Scientist: The target is a secreted Neisseria protein, possibly one domain of it: MKKQLPILLLLAILPAAKAETHISYPREVAVFIEHAKDCAHFAGEFDPDLPQKEQRRIAAETQAACSTANKQYPKLIRTYRSNARISKVLRQYAHITDYY

The starting minibinder, 86 residues long, is: GPGFKPIVYEFVANQDDGEALRAPIADLRDYVAENADGVEDEAAEVRRRLDELEAAETPDDRQDALRLALKAGLEFFKAVRRLKRQ

Modelled complex:
């Protein structure tokens, strides 16, 4: 069994020191982005040919990520409305409510 | 109605109970009807697979039809996403 990194999110949030050089995202933004990416990637991970137990696990994990991200999104947009870089990255996930 | 992912979760949670599948089937039909513009071929495939699911007479046939309906639903969902430019 392998420790799961939130790796699907790291490449988008942590571009090699270079992409996140002298600016890092606040923790609440990084956590949101991790959940939003998990929510957005449901179609790439869910497979009806998997055993039912795996299907249930993936669906539950995705639904939890979508619910968390959707709850946080309005507050983050409001909090960071004056920060152009953070607002731009948050708006990449503006359609999270359309997915769940 | 619910978005696509909650509909799939209800299918997955109720895979073993044909009676419980009635609600997610209806929800998926509504989702397809609401989003079919521009993806009519994919919509037709979902509807055909749901018809087959509703017509299944044995647990094995229902499981097979359920799998195919979910695959068609995923293809429809991806086609809708491409149209909307996520």
């Amino acid at each position: 069994m392998k420790k799961q990194l939130p790796i699907l999110l790291l490449l988008a949030i942590l571009p090699a020191a270079k992409a996140e050089t002298h600016i890092s995202y606040p923790r609440e933004v990084a956590v949101f982005i991790e959940h939003a990416k998990d929510c957005a990637h449901f179609a790439g991970e869910f497979d009806p040919d998997l055993p039912q137990k795996e299907q249930r696990r993936i669906a539950a994990e995705t639904q939890a990520a979508c619910s968390t991200a959707n709850k946080q999104y309005p507050k983050l947009i409001r909090t960071y409305r004056s920060n152009a870089r953070i607002s731009k990255v948050l708006r990449q996930y503006a359609h999270i409510t359309d997915y769940y | 109605g619910p978005g696509f992912k909650p509909i799939v979760y209800e299918f997955v949670a109720n895979q073993d109970d044909g009676e419980a599948l009635r609600a997610p089937i209806a929800d998926l039909r509504d989702y397809v009807a609401e989003n079919a513009d521009g993806v009519e071929d994919e919509a037709a495939e979902v509807r055909r697979r749901l018809d087959e699911l509703e017509a299944a007479e044995t647990p094995d046939d229902r499981q097979d039809a359920l799998r195919l309906a979910l695959k068609a639903g995923l293809e429809f969902f991806k086609a809708v996403r491409r149209l909307k430019r996520q």

How does it sit?

Colleague: The binder's first helix lies along target Phe42, Phe46 and the stretch from Gln55 to Gln63. Its fourth helix covers target Pro48, forms salt bridges with Asp49 and reaches Tyr99. All structures and binding effects here are computed estimates that experiments would have to confirm.

Scientist: The first round makes binder edits P6Q, V8A and L74A. What do the original residues touch?

Colleague: Pro6 rests on target Tyr100, Val8 on Phe42 and Phe46, and Leu74 on Ala43, Phe46 and Pro48. The variant underperforms badly in silico, with no reliable pose. Shrinking two hydrophobic side chains probably uncovers target Phe46, though the proline's loss may also matter.

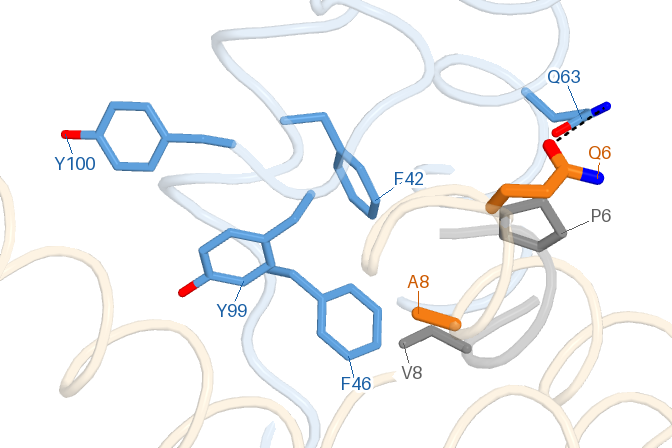
P6Q and V8A near target Phe42, Phe46 and Tyr100, with old side chains gray, new ones orange and target residues blue. In every panel, a dashed line is a polar contact in that particular model; the description keeps to bonds found in a majority of the models.

Scientist: What about G3S with R67L?

Colleague: Gly3 grazes target Tyr100, while Arg67 lies against Pro48 and pairs with Asp49. This also underperforms the start by far, and its placement is uncertain. Leucine cannot form that salt bridge, a plausible cause.

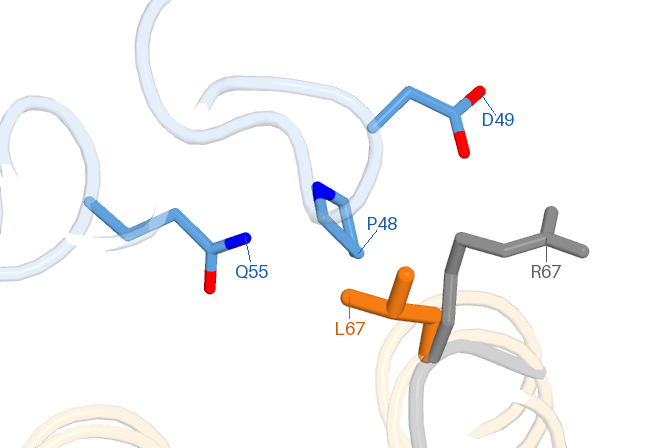
R67L overlaid on the earlier pose, near target Pro48 and Asp49.

Scientist: And K5Q with F77K?

Colleague: Lys5 touches target Phe42, and Phe77 touches Tyr99. In silico the pair outperforms the start by a wide margin, becoming the best design so far. Gln5 settles against target Thr62 and Tyr99, Lys77 forms a salt bridge with Asp98, and binder Val12 adds target Ala59. Neutral glutamine may suit its site better than lysine, but the credit cannot be divided.

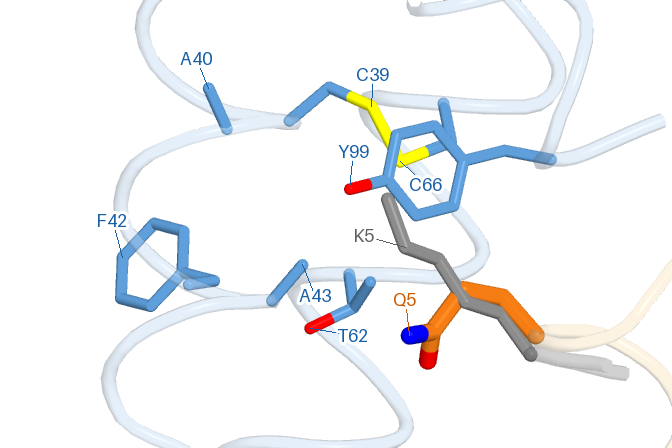
K5Q among target Phe42, Thr62 and Tyr99.

Scientist: From there, what do F4M and L70F do?

Colleague: Phe4 brushes target Asp98, and Leu70 sits on Phe46 and Pro48. The design underperforms heavily in silico. Met4 skims target Tyr99 and Phe70 keeps leucine's partners, but binder Arg67 comes off target Pro48. The ring may crowd that patch.

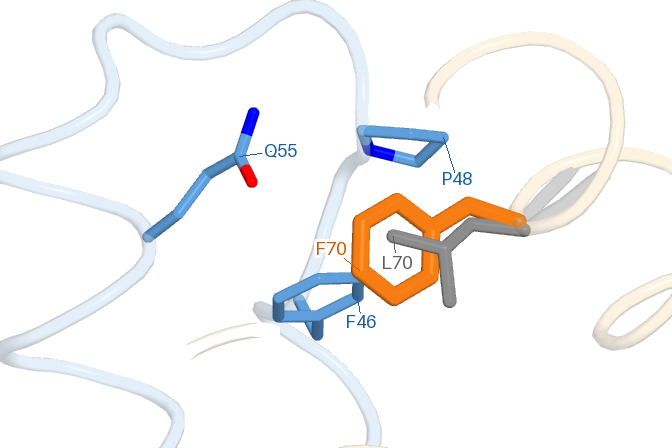
L70F beside target Phe46 and Pro48.

Scientist: How about V12F and Q15H?

Colleague: Val12 nestles among target Phe46, Gln55, Arg56 and Ala59, and Gln15 hydrogen-bonds to Gln52. The variant underperforms sharply. Phe12 loses target Ala59, and His15 finds no stable partner. The ring probably fits poorly where compact valine sits, and a polar link is gone too.

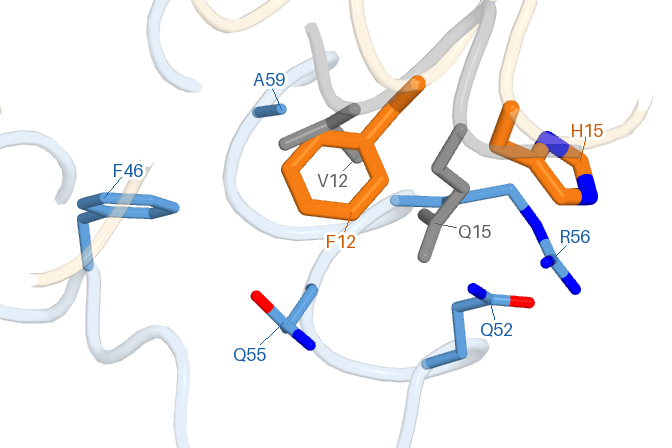
V12F and Q15H near target Phe46, Gln52, Arg56 and Ala59.

Scientist: Next come A13E and Q15R.

Colleague: Ala13 has no lasting target contact, and Gln15 has its bond to target Gln52. This outperforms the best design so far in silico, so both edits stay. Arg15 lies along target Gln52 and hydrogen-bonds to Gln55, while Glu13 just reaches Arg56. Arginine's length and hydrogen-bond donors seem suited to those glutamines, though glutamate's charge could contribute.

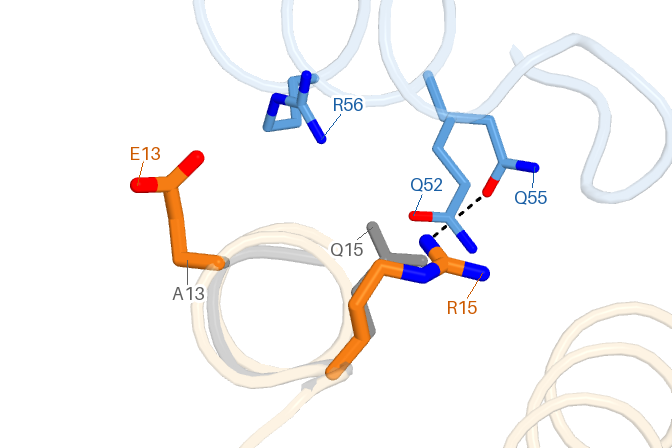
Q15R and A13E by target Gln52, Gln55 and Arg56.

Scientist: What happens with Q63E and R81K?

Colleague: Binder Gln63 grazes target Gln52, and Arg81 now pairs with Asp98 and hydrogen-bonds to Tyr99. The result is about level in silico, and neither edit is kept. Glu63 gains a hydrogen bond to target Gln52, but Lys81 only brushes Tyr99 and binder Lys84 loses its bridge to target Asp98. Gains and losses may cancel.

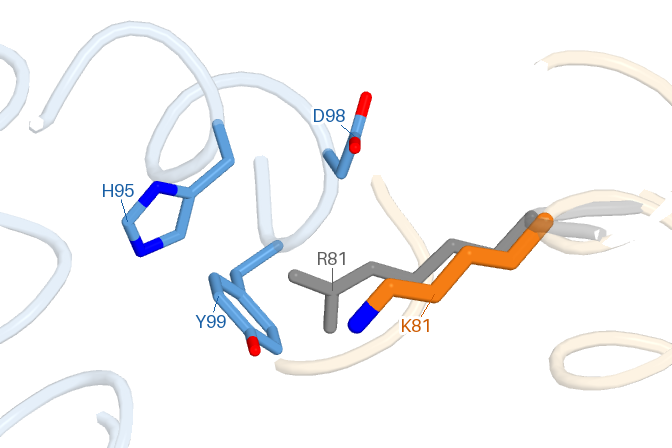
R81K near target Asp98 and Tyr99.

Scientist: And Y9F, Q63N and K71R together?

Colleague: Tyr9 covers target Ala59, Ala60 and Gln63. The binder's own Gln63 skims target Gln52, and Lys71 meets Pro48 and Asp49. Performance hardly moves, so the design stands. Phe9 and Asn63 keep the same contacts, suggesting that tyrosine's hydroxyl is dispensable. Arg71 adds a bridge to target Asp47, while binder Lys84 loses its own to target Asp98.

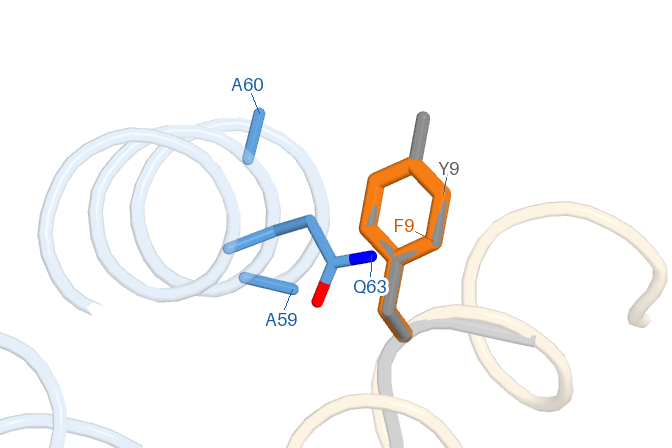
Y9F against target Ala59, Ala60 and Gln63.

Scientist: What of Q5D with K71F?

Colleague: Gln5 lies against target Thr62 and Tyr99, with a backbone bond to the latter, and Lys71 pairs with Asp49. The variant underperforms severely in silico and has no dependable pose. Aspartate is shorter and charged, and phenylalanine cannot make a salt bridge, so either could be responsible.

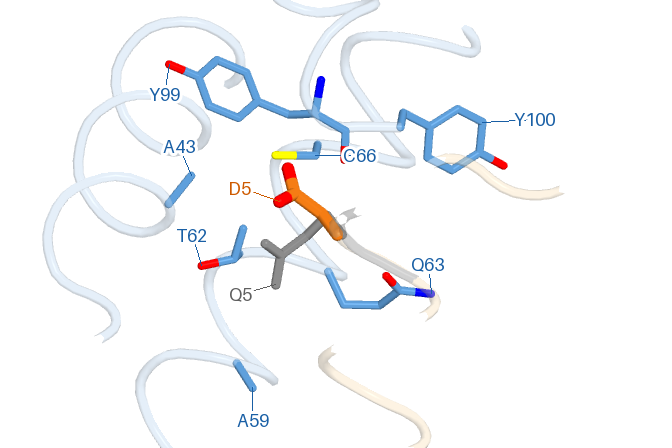
Q5D overlaid on the earlier pose, near target Thr62 and Tyr99.

Scientist: Suppose the edits are Q5Y and L70F?

Colleague: Gln5 starts on target Thr62 and Tyr99, and Leu70 on Phe46 and Pro48. Again the design underperforms by a long way, with no trustworthy placement. Both sites may lack room for a ring. Phe70 has now appeared in two large setbacks, though never alone.

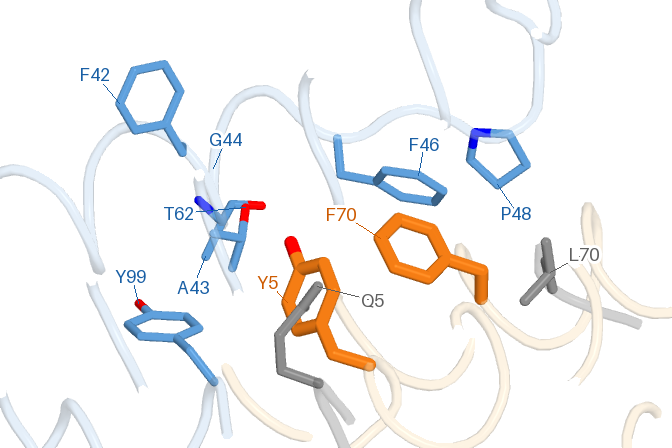
Q5Y and L70F near target Phe46, Pro48, Thr62 and Tyr99.

Scientist: How do P6A and K77F fare?

Colleague: Pro6 touches target Tyr100, and Lys77 rests on Asp98 and hydrogen-bonds to its backbone. The variant roughly ties in silico and is set aside. Ala6 still touches target Tyr100, while Phe77 spans Asp98 and Tyr99. Packing apparently can replace the polar link, which hints that Gln5 drove the earlier gain.

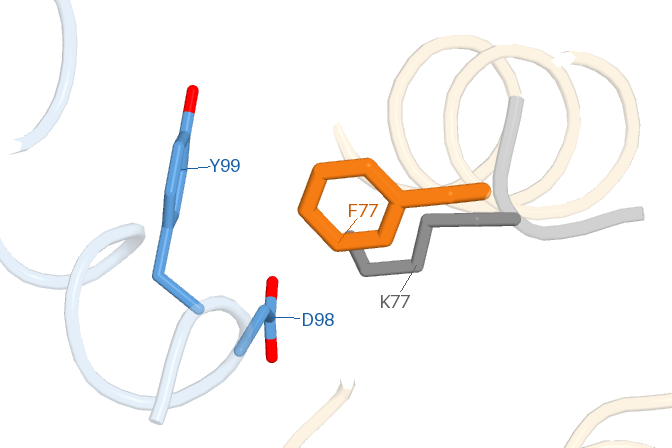
K77F beside target Asp98 and Tyr99.

Scientist: Then R15S with K71Y?

Colleague: Arg15 engages target Gln52 and Gln55, and Lys71 engages Pro48 and Asp49. This pair underperforms in silico. Ser15 bonds to target Gln52 but misses Gln55, and Tyr71 hydrogen-bonds to Asp47 and Asp49. Neutral hydrogen bonds may be a poor trade for lysine's charge and arginine's reach.

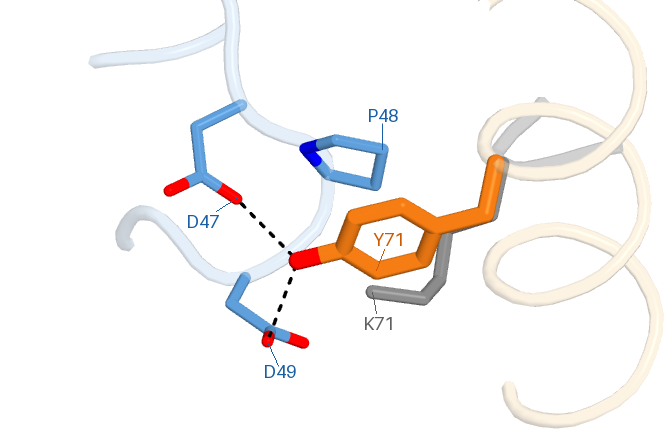
K71Y by target Asp47, Pro48 and Asp49.

Scientist: What about P6E and R15L?

Colleague: Pro6 rests on target Tyr100, and Arg15 on Gln52, with its bond to Gln55. The best design so far outperforms this variant. Glu6 trades target Tyr100 for Gln63, and Leu15 keeps Gln52 but has no side-chain donor for Gln55. Losing that bond is a likely cost, as with serine.

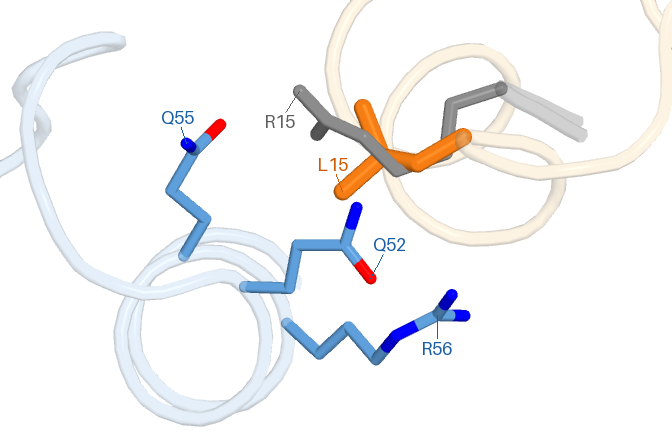
R15L near target Gln52, Gln55 and Arg56.

Scientist: And V8L, L70H and L74Y?

Colleague: All three original residues touch target Phe46, and both leucines also touch Pro48. In silico the trio underperforms drastically, leaving the pose unresolved. Added bulk and polar groups probably disrupt a snug hydrophobic patch.

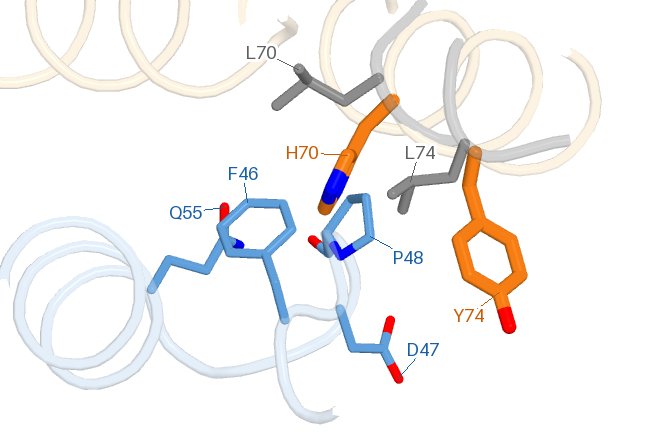
L74Y and L70H overlaid on the earlier pose, near target Phe46 and Pro48.

Scientist: What comes of F11L, Q63E and K77F?

Colleague: Phe11 makes no steady target contact, binder Gln63 grazes target Gln52, and Lys77 holds Asp98. The combination outperforms in silico and becomes the best design so far. Glu63 hydrogen-bonds to target Gln52, Phe77 covers Asp98 and Tyr99, and binder Asp16 pairs with target Arg56, although binder Arg15 also nears that like charge. Leu11 stays off the target. Q63E and K77F each appeared in a level round, so contacts alone don't identify the cause.

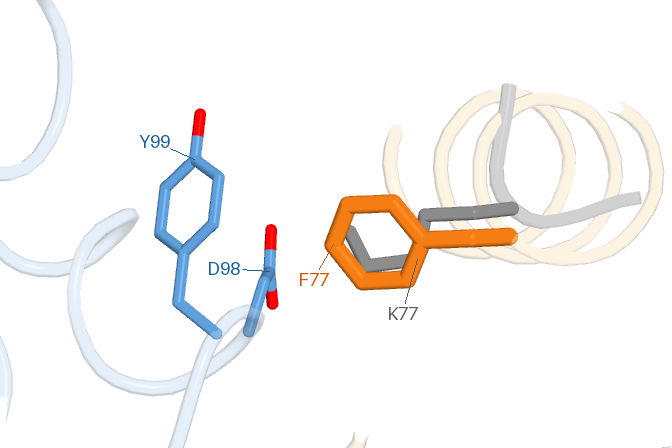
K77F against target Asp98 and Tyr99.

Scientist: On that design, what do P6A and E19R do?

Colleague: Pro6 now touches target Gln63 and Tyr100, while Glu19 has no regular partner there. This outperforms the best design so far, and both edits carry forward. Ala6 makes a backbone hydrogen bond to target Gln63. Binder Phe4 and Gln5 bond to target Tyr100 backbone to backbone, and Gln5 leaves Tyr99 and gains Ala43 and Cys66. Removing proline frees a backbone NH and may let this end reseat. However, P6A was in a level round earlier, and Arg19 could matter without touching the target.

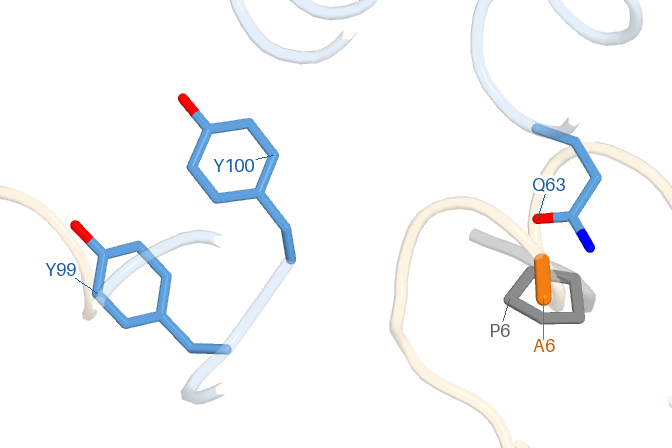
P6A near target Gln63, Tyr99 and Tyr100.

Scientist: How about L74F with K84R?

Colleague: Leu74 bridges target Phe46 and Pro48, and Lys84 lies on Asp98 and Tyr99, pairing with the aspartate. The variant underperforms in silico. Phe74 loses target Pro48, and Arg84 keeps the salt bridge but loses the packing. Similar chemistry in a different shape seems to fit less well.

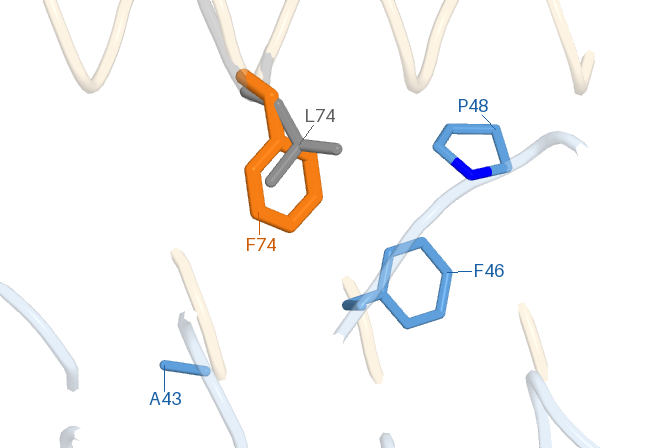
L74F near target Ala43, Phe46 and Pro48.

Scientist: And V12W with Y31F?

Colleague: Val12 fills its site among target Phe46, Gln55, Arg56 and Ala59, and Tyr31 hydrogen-bonds to the backbone of Tyr99. This underperforms greatly in silico, and the binder shifts. Trp12 gains target Pro48 and a bond to Gln55 but loses Arg56 and Ala59. Phe31, lacking the hydroxyl, rests on target Asp98, and the binder's backbone bonds to target Tyr100 give way to bonds with Asp98 and Tyr99. Tryptophan is probably too large, echoing phenylalanine here.

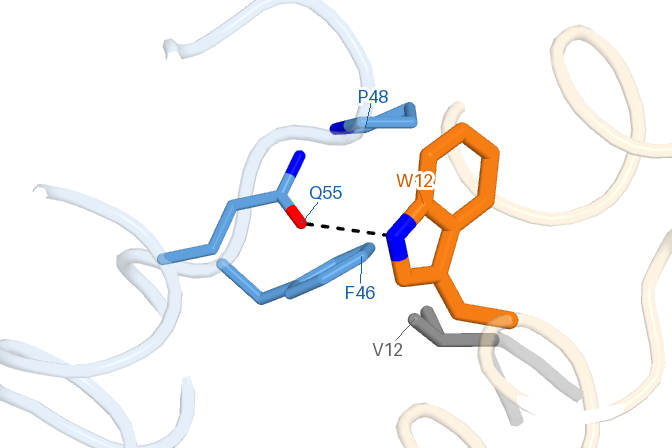
V12W near target Phe46, Pro48 and Gln55, with the old binder overlaid on the new pose.

Scientist: Which design comes out best overall?

Colleague: The one carrying K5Q, P6A, F11L, A13E, Q15R, E19R and Q63E, with Phe77 restored. It far outperforms the start in silico, with a confidently predicted interface. Its sequence is: GPGFQAIVYELVENRDDGRALRAPIADLRDYVAENADGVEDEAAEVRRRLDELEAAETPDDREDALRLALKAGLEFFKAVRRLKRQ

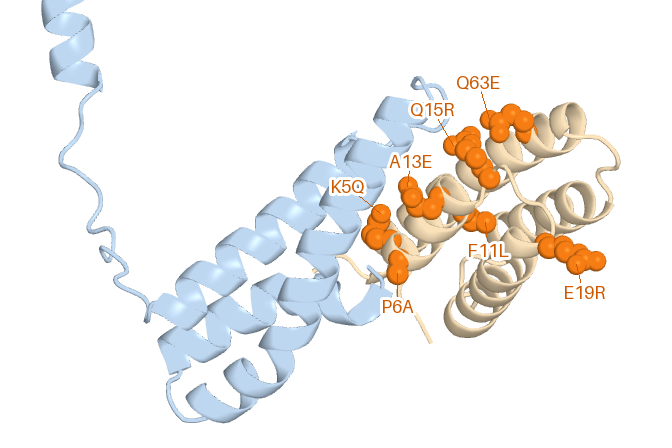
The final complex, with the target pale blue, the binder pale orange and side chains that differ from the start as orange spheres.

Scientist: So what does this target want from a binder?

Colleague: The predictions favor aliphatic side chains of the right size around target Phe46 and Pro48: binder Val8, Val12, Leu70 and Leu74. They favor positive charges at binder positions 67 and 71 for target Asp49, an aromatic ring at 9 over target Ala59 and Ala60, and Arg15 and Glu63 for target Gln55 and Gln52.

At the target's C-terminal end, they favor binder Gln5 and Ala6, with the nearby backbone bonded to target Tyr100. Binder Tyr31, Phe77 and Lys84 complete the contacts with target Asp98 through Tyr100.

They argue against rings at binder positions 5, 12, 70 and 74, against trimming the hydrophobic patch, and against removing the charges at 67 and 71 or the arginine at 15. Because edits always came in groups, each preference remains an inference.